# Designing a helical minibinder against a Diaphorobacter DUF7654 protein

The starting design is an 81-residue minibinder that lays two helices against a DUF7654 domain-containing protein from Diaphorobacter.

Target sequence, possibly one domain of the full protein: MQLVPELQSALKRPGASVPARVAVVNEDLWVSALPISGVGVVNSFFYDPPLRFWRDLDPEGKLEPIYNRYQFMQIKLEPAMAGADFQISSPRMDAVTLAVQPQRFDFAKVKADFVLANLQDADLLKGNAHLQIEKTDGVNWTLFRVMSDAK

Starting binder: HKLSPEEKREKKREHDRKRRHVHKLQLALAQRKLAKAEAQLEAAGKSNSPKLKARREFLRVIIPLLRMAIAYYEREIARLA

Backbone model:
């Protein structure tokens, strides 16, 4: 099974021993398509809650009642978010949402190597100092590289 | 401390129930995404503009991937029934 050639090439680095991990924002078509292609997707369905992942975002554990459950993990862009760079909520019994401010959030915190967005969501992510455009087809998708050392 | 044969069977039943439930959620999501992708392909029409051609090409890759995901989850749900 093949991805669009330009996207597949950007995700597959020659000489790399570890598959790239991709965060898919706003439940784009990619959230269901990428796992069947063998691409590592950060935000997937979890049989057991990924507590280590959540505790990196919530080190004091105050939000554990929200995310300590079996879940579909969602990453959603919330451009109107004030104050914090992210929020954790559970809109349904089987979902946990990480809402992120698209211009401020450091996606390294979700241990992503890349962020994949459709064109409209990519516009919200432009200007984020933690992201750099790696590749785009100009129409359907933009792949952002997560900058591990944002100033 | 080792689990008894009965305790091993109960843990397997619980694991299978959890996996089946997750696959039902994955199936529902993939079905929604397939419907969205098919609607977008129909809306893209048959124009020869470069943007609409790129859109159709993208959707022609995504739709088979979503159909494969659906088929996979349907088989796993049946197997775990």
């Amino acid at each position: 099974m093949q991805l669009v050639p330009e996207l597949q090439s950007a995700l597959k680095r020659p000489g790399a021993s570890v598959p790239a991990r991709v965060a898919v924002v706003n439940e784009d078509l990619w959230v269901s398509a990428l796992p069947i292609s063998g691409v590592g997707v950060v935000n997937s369905f979890f049989y057991d809650p990924p507590l280590r992942f959540w505790r990196d975002l919530d080190p004091e554990g105050k939000l554990e009642p929200i995310y300590n459950r079996y879940q579909f993990m969602q990453i959603k862009l919330e451009p109107a978010m004030a104050g914090a760079d992210f929020q954790i909520s559970s809109p349904r019994m089987d979902a946990v949402t990480l809402a992120v401010q698209p211009q401020r959030f450091d996606f390294a915190k979700v241990k992503a190597d890349f962020v994949l967005a459709n064109l409209q969501d990519a516009d919200l992510l432009k200007g984020n100092a933690h992201l750099q455009i790696e590749k785009t087809d100009g129409v359907n998708w933009t792949l952002f590289r997560v900058m591990s050392d944002a100033k | 401390h080792k689990l008894s044969p009965e305790e091993k069977r109960e843990k397997k039943r619980e694991h299978d129930r959890k996996r089946r439930h997750v696959h039902k959620l994955q199936l529902a999501l993939a079905q929604r995404k397939l419907a969205k992708a098919e609607a977008q392909l129909e809306a893209a029409g048959k124009s020869n503009s470069p943007k609409l051609k790129a859109r159709r090409e993208f959707l022609r890759v995504i739709i088979p991937l979503l159909r494969m995901a659906i088929a996979y989850y349907e088989r796993e749900i049946a197997r775990l029934a």

Binder helix 1 runs across the target's aromatic residues F45, Y47, Y70 and F72 and reaches target L29. Helix 2 covers target W30, A33 and I36, the target's N-terminus, and its loop from V139 to W141. All structures and binding effects here are computed, not measured. Each variant is made from, and compared with, the best design so far, called the parent.

## 1. V22Y

Binder V22, on helix 1, sits among target F45, Y47 and Y70. Predicted binding with V22Y worsens, and the parent stays. The variant cannot be placed reliably on the target, so it is only a guess that tyrosine is too bulky for this space.

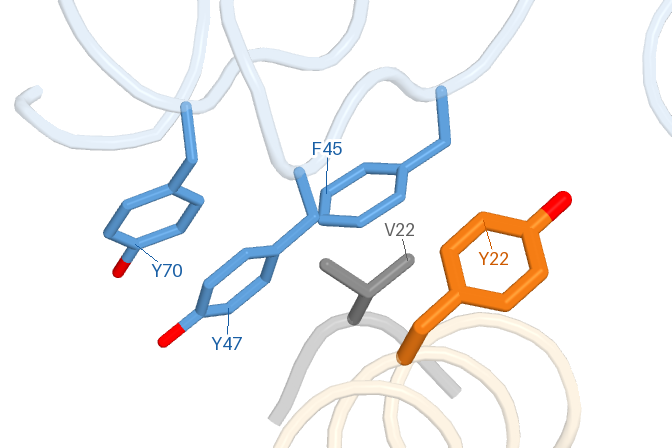
V22Y beside target F45, Y47 and Y70, with the old side chain gray, the new one orange and target residues blue. Each close-up shows one of several predicted models, with close polar atoms joined by dashes; the text follows the consensus of the predictions, so the two can differ.

## 2. Q26K and Q40A

On helix 1, binder Q26 rests against target F45, while binder Q40 grazes target L29. With Q26K and Q40A together, modelled binding suffers, and both are dropped. No trustworthy pose emerges to explain the loss, and neither change can be blamed alone.

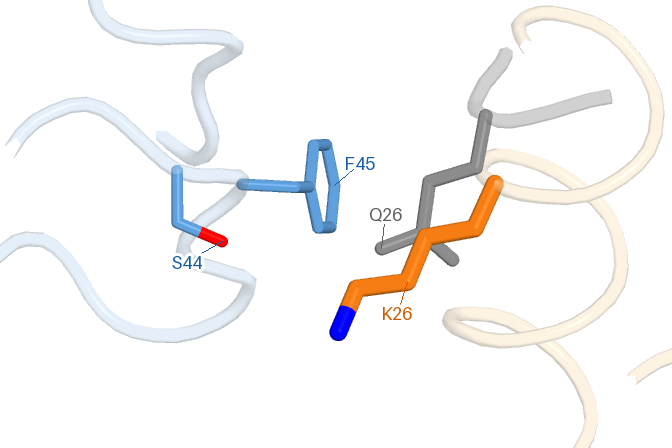
Q26K with target S44 and F45.

## 3. K33N

Binder K33, on helix 1, touches target E27 and L29 and hydrogen-bonds to the E27 backbone. K33N is predicted to enhance affinity, and this variant becomes the parent.

The asparagine keeps the contact with target L29 and now hydrogen-bonds to target S32. A short amide probably suits this nearby hydroxyl, and it has less flexibility to lose than lysine.

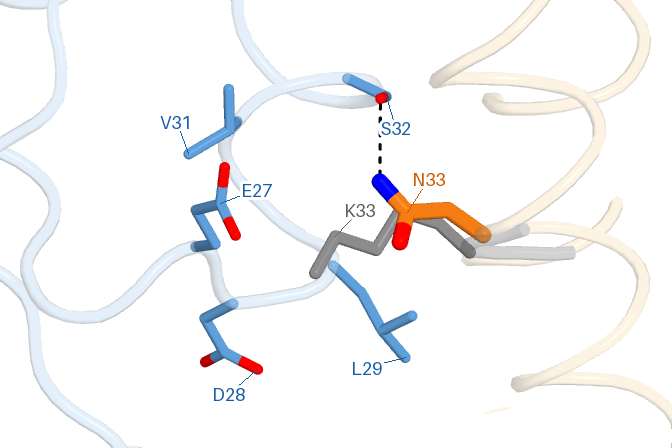
K33N with target E27, D28, L29 and S32.

## 4. L29W

The binder's own L29, on helix 1, lies against target V31, F45 and F72. With L29W installed, the design is expected to be an inferior binder, so leucine stays.

The tryptophan reaches target D28 and S32 and hydrogen-bonds to the serine, but leaves F45. Binder H21 also loses target Y70, and binder R32 comes near the like charge of target R92. The large ring seems to disturb the seating of the helix.

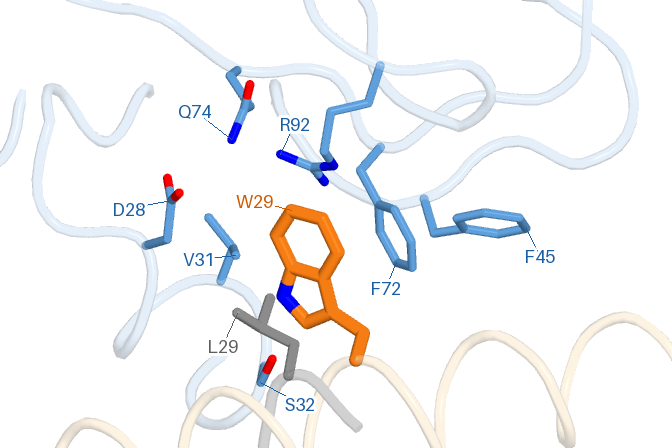
L29W with target D28, V31, S32, F45, F72 and R92.

## 5. L29R

L29R puts a charge in place of the same leucine, beside target V31, F45 and F72. The result is a weaker predicted hit than the parent and is set aside.

Arginine makes a salt bridge with target D28 and a hydrogen bond to target S32, yet gives up V31 and F45. As with tryptophan, the bond from binder H21 to target Y70 disappears. New polar contacts apparently do not repay the loss of leucine's hydrophobic fit.

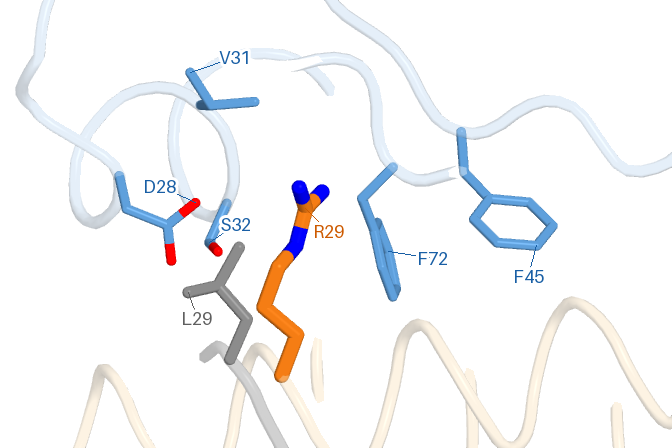
L29R with target D28, V31, S32, F45 and F72.

## 6. Q26Y

Binder Q26, which leans on target F45, becomes tyrosine. The resulting design is computed to bind about as tightly as the parent, which is retained.

The tyrosine keeps that contact and adds a hydrogen bond to the F45 backbone. Meanwhile, binder H21 trades target Y70 for Y47, and binder R19 loses Y47. The gains and losses may cancel.

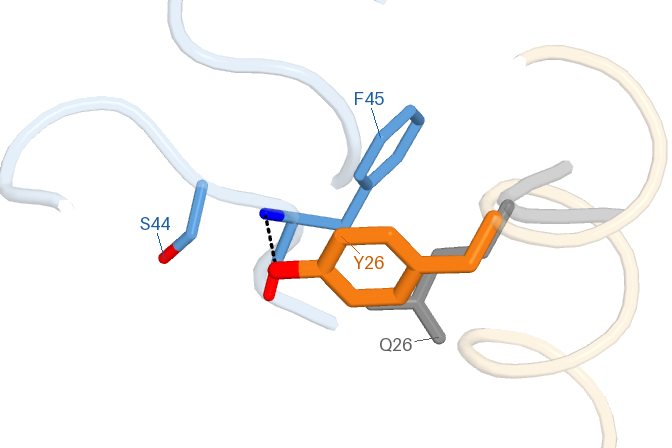
Q26Y with target S44 and F45.

## 7. E57D and A69L

On helix 2, binder E57 has no lasting target contact, and binder A69 only brushes target S32 and I36. Predicted binding with E57D and A69L holds, and neither is carried forward.

The aspartate remains disengaged, while the leucine settles against target S32 and I36. However, binder L66 loses target S32 and A33, and binder N33 loses its bond to S32. The added bulk may merely displace existing contacts.

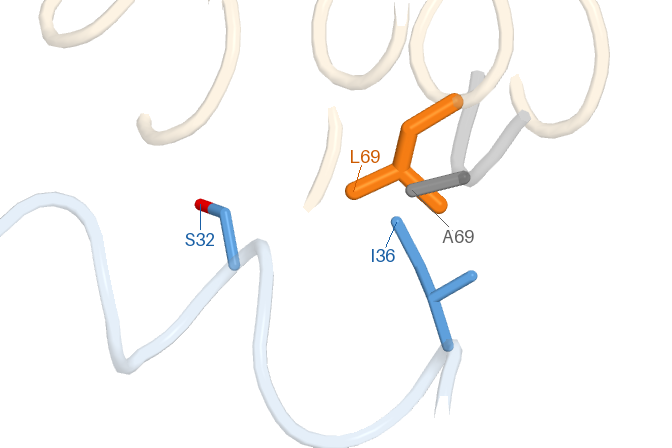
A69L with target S32 and I36.

## 8. F58Y

Binder F58, on helix 2, nestles against target W30, N140 and W141. With F58Y, modelled binding improves, and the change joins K33N in the parent.

Tyrosine preserves these contacts, reaches target V4 and hydrogen-bonds to target W30. On the other helix, binder H15 gains a bond to target Y47. The likely advantage is that the hydroxyl adds a polar interaction without sacrificing the ring's fit.

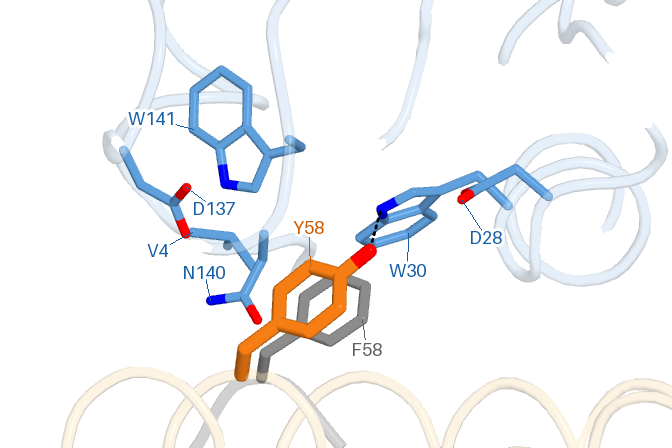
F58Y with target V4, W30, N140 and W141.

## 9. V22I

In this parent, binder V22 touches target F45 and Y47. V22I is predicted to be affinity-neutral, and valine is kept.

Isoleucine extends to target F46 and Y70, while binder H15 loses target Y47. There seems to be room for an extra methyl group, but little reward for it.

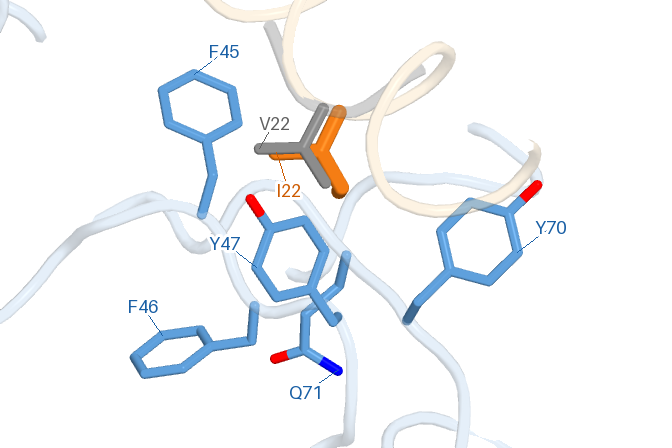
V22I with target F45, F46, Y47 and Y70.

## 10. L66I

Binder L66, on helix 2, covers target S32 and A33. With L66I installed, the design is expected to be an equivalent binder, so the parent stands.

Isoleucine retains only target S32. Binder M68 picks up target I36, and binder H15 and K18 let go of target Y47. This patch appears to tolerate either branching pattern.

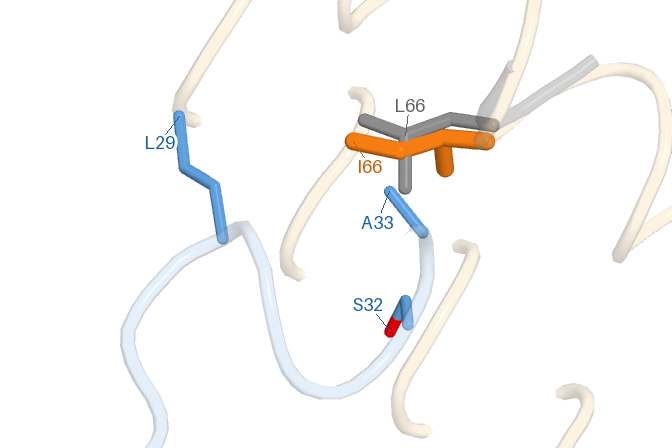
L66I with target L29, S32 and A33.

## 11. V22P and L29A

Binder V22 meets target F45 and Y47, and binder L29 meets target V31, F45 and F72. The variant with V22P and L29A is a weaker predicted hit than the parent and is discarded.

Proline keeps valine's partners, but alanine only skims target S32 and F72. Lost hydrophobic packing is a plausible cause. So is proline's tendency to disrupt a helix, and this variant cannot separate the two.

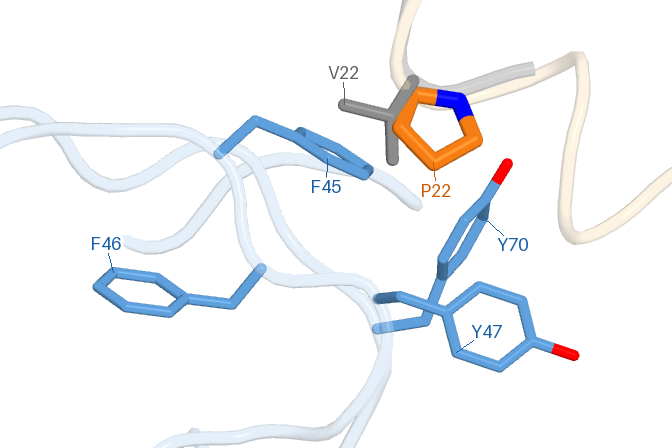
V22P with target F45, F46, Y47 and Y70.

## 12. Y58S

Binder Y58 contacts target V4, W30, N140 and W141 and hydrogen-bonds to W30. Y58S gives a design computed to bind more loosely than the parent, so tyrosine remains.

Serine makes only glancing contact with target N140. Its hydroxyl is presumably of little use without a ring to fill the space and carry it to target W30.

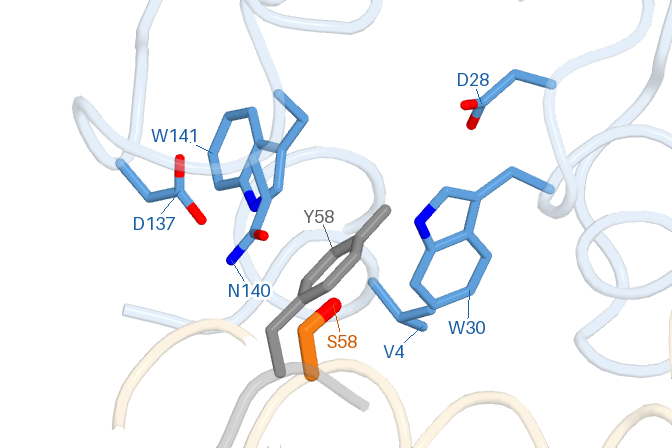
Y58S with target V4, W30, N140 and W141.

## 13. Y58L

Y58L offers an aliphatic side chain where the tyrosine meets target V4, W30, N140 and W141. Predicted binding worsens, and the parent is unchanged.

Leucine still touches target W30 and N140, but misses V4 and W141 and cannot make the hydrogen bond. Hydrophobicity alone appears insufficient here.

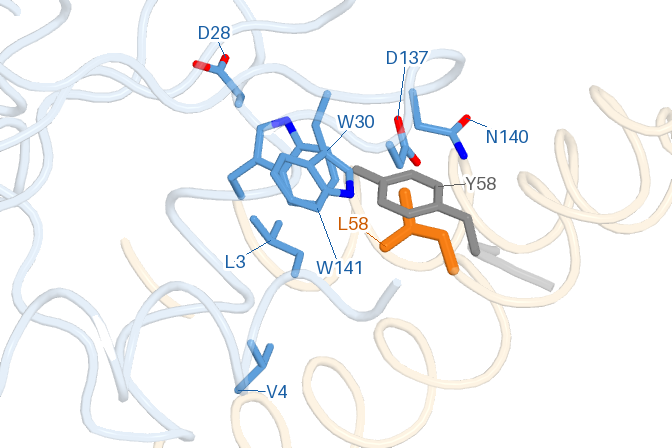
Y58L with target V4, W30, N140 and W141.

## 14. H15F and Y72A

Binder H15, on helix 1, touches and hydrogen-bonds to target Y47, and binder Y72, on helix 2, rests on target I36. With H15F and Y72A, modelled binding is essentially unaffected, and neither is adopted.

Neither new side chain engages the target consistently. Both positions lie at the margins of the interface, and the result suggests that their contacts contribute little.

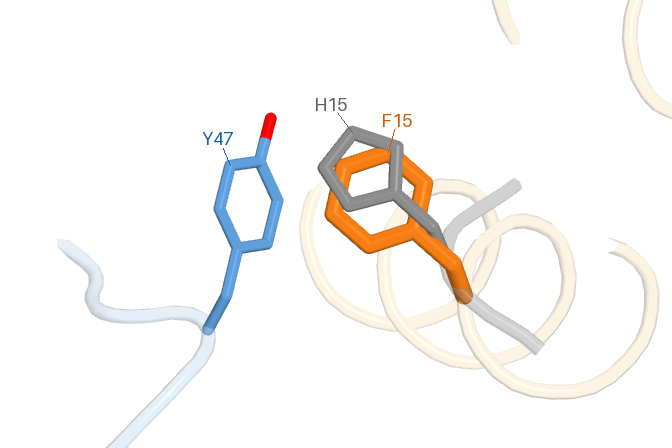
H15F with target Y47.

## 15. V61A and I62L

On helix 2, binder V61 touches target V4, and binder I62 touches target L29, W30 and A33. Together, V61A and I62L are predicted to be affinity-neutral, and the parent is kept.

Alanine finds no stable partner, and leucine retains only target W30. The packing that is lost seems to be dispensable.

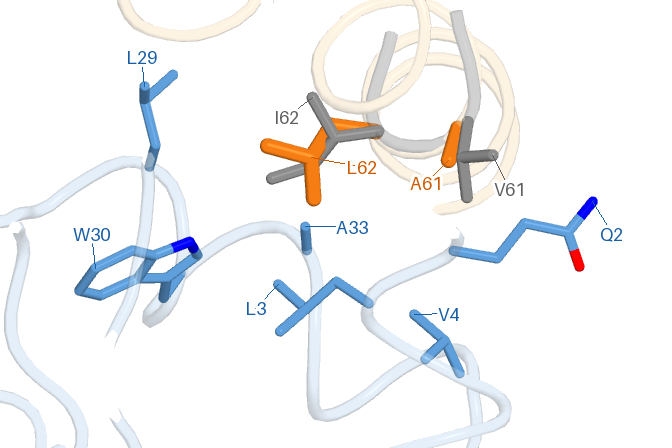
I62L and V61A with target V4, L29, W30 and A33.

## 16. L25M and V61E

Binder L25, on helix 1, lies against target F45 and D94, and binder V61 against target V4. With L25M and V61E installed, the design is expected to be a superior binder, and it becomes the parent.

Methionine keeps leucine's partners. Glutamate contacts target Q2 and L3 and hydrogen-bonds to the backbone of L3 and V4. These residues begin a target helix, where unpaired backbone NH groups typically welcome a carboxylate. That may explain the gain, but binder N33 also acquires a bond to the backbone of target D28, and neither change is tested alone.

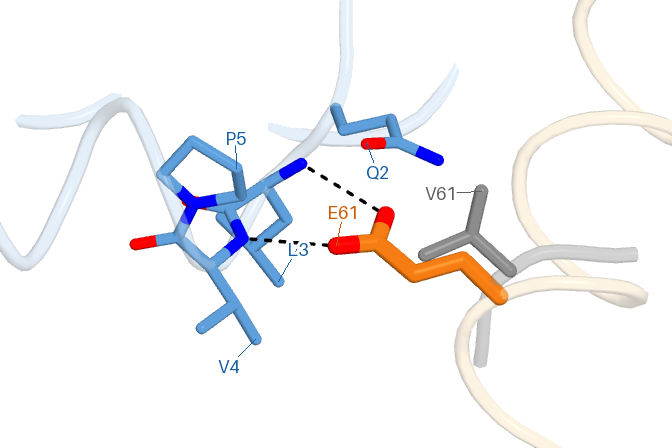
V61E with target Q2, L3, V4 and P5.

## 17. Y58W

Binder Y58 now sits against target W30, N140 and W141, still hydrogen-bonded to W30. The Y58W variant is a weaker predicted hit than the parent and is not kept.

Tryptophan touches target W30 and N140 but loses W141 and the hydrogen bond. Binder H21 also loses its bond to target Y70. The site probably favors tyrosine's particular shape and hydroxyl placement over sheer aromatic area.

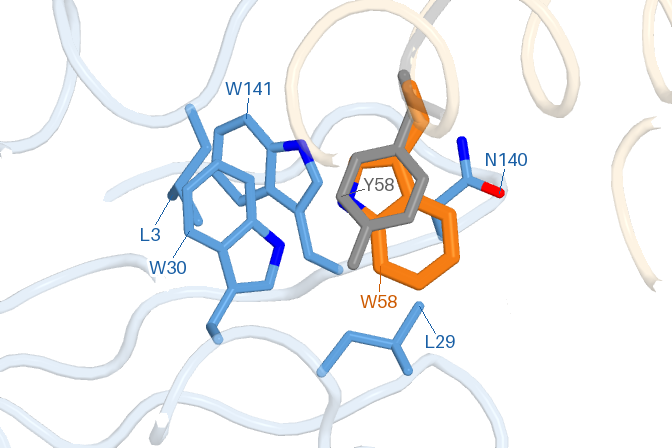
Y58W with target W30, N140 and W141.

## 18. K51R

Binder K51, on helix 2, makes faint contact with target V139. With K51R, the design is computed to bind about as tightly as the parent, so lysine stays.

Arginine lies more fully against target V139. The charge is unchanged, and a little extra contact at the rim probably matters little.

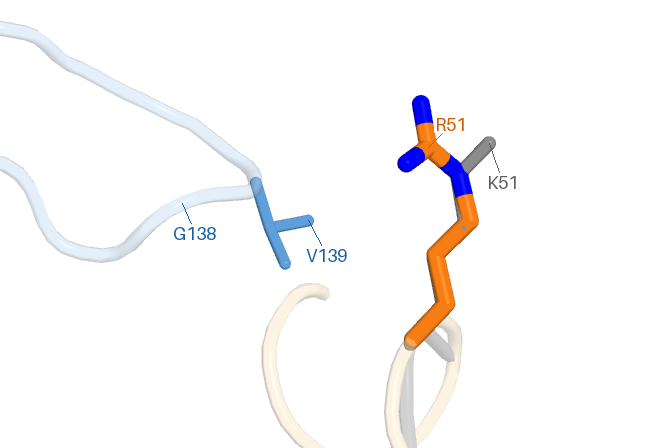
K51R with target G138 and V139.

## The final design and what the target favors

The best design is variant 16, which carries L25M, K33N, F58Y and V61E. It is predicted to bind far better than the starting design, and its interface is modelled with confidence.

Final binder: HKLSPEEKREKKREHDRKRRHVHKMQLALAQRNLAKAEAQLEAAGKSNSPKLKARREYLREIIPLLRMAIAYYEREIARLA

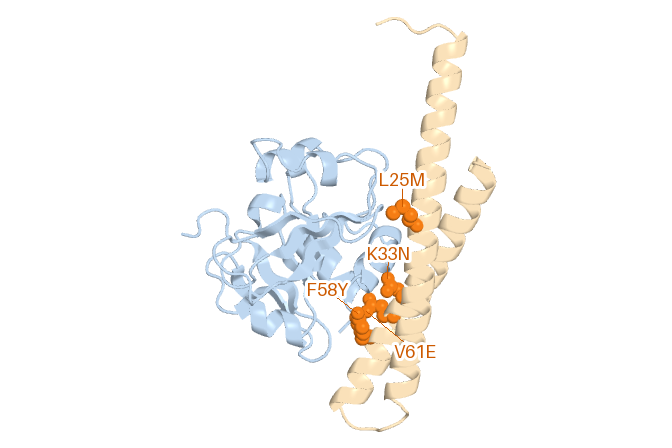
The final complex, with the target pale blue, the binder pale orange and the side chains that differ from the start as orange spheres.

On helix 1, the predictions favor moderately sized hydrophobic side chains around target F45: valine or isoleucine at binder position 22, leucine at 29, and methionine or the original leucine at 25. At binder position 33, they prefer asparagine to lysine, with the short amide bonding to target S32 and the D28 backbone.

On helix 2, the clearest preference is for tyrosine at binder position 58, where it fits against target W30, N140 and W141 and hydrogen-bonds to W30. Phenylalanine, leucine, serine and tryptophan all fare worse. Glutamate at binder position 61, facing the backbone of target L3 and V4, is favored in combination with binder M25. The changes tried at binder positions 15, 51, 57, 62, 66, 69 and 72, mostly in pairs, make little predicted difference.

The predictions argue against large rings at binder positions 22 and 29, arginine at 29, and the pairs V22P with L29A and Q26K with Q40A. Overall, they tend to favor new hydrogen bonds that leave the central packing intact, and to penalize those gained at its expense.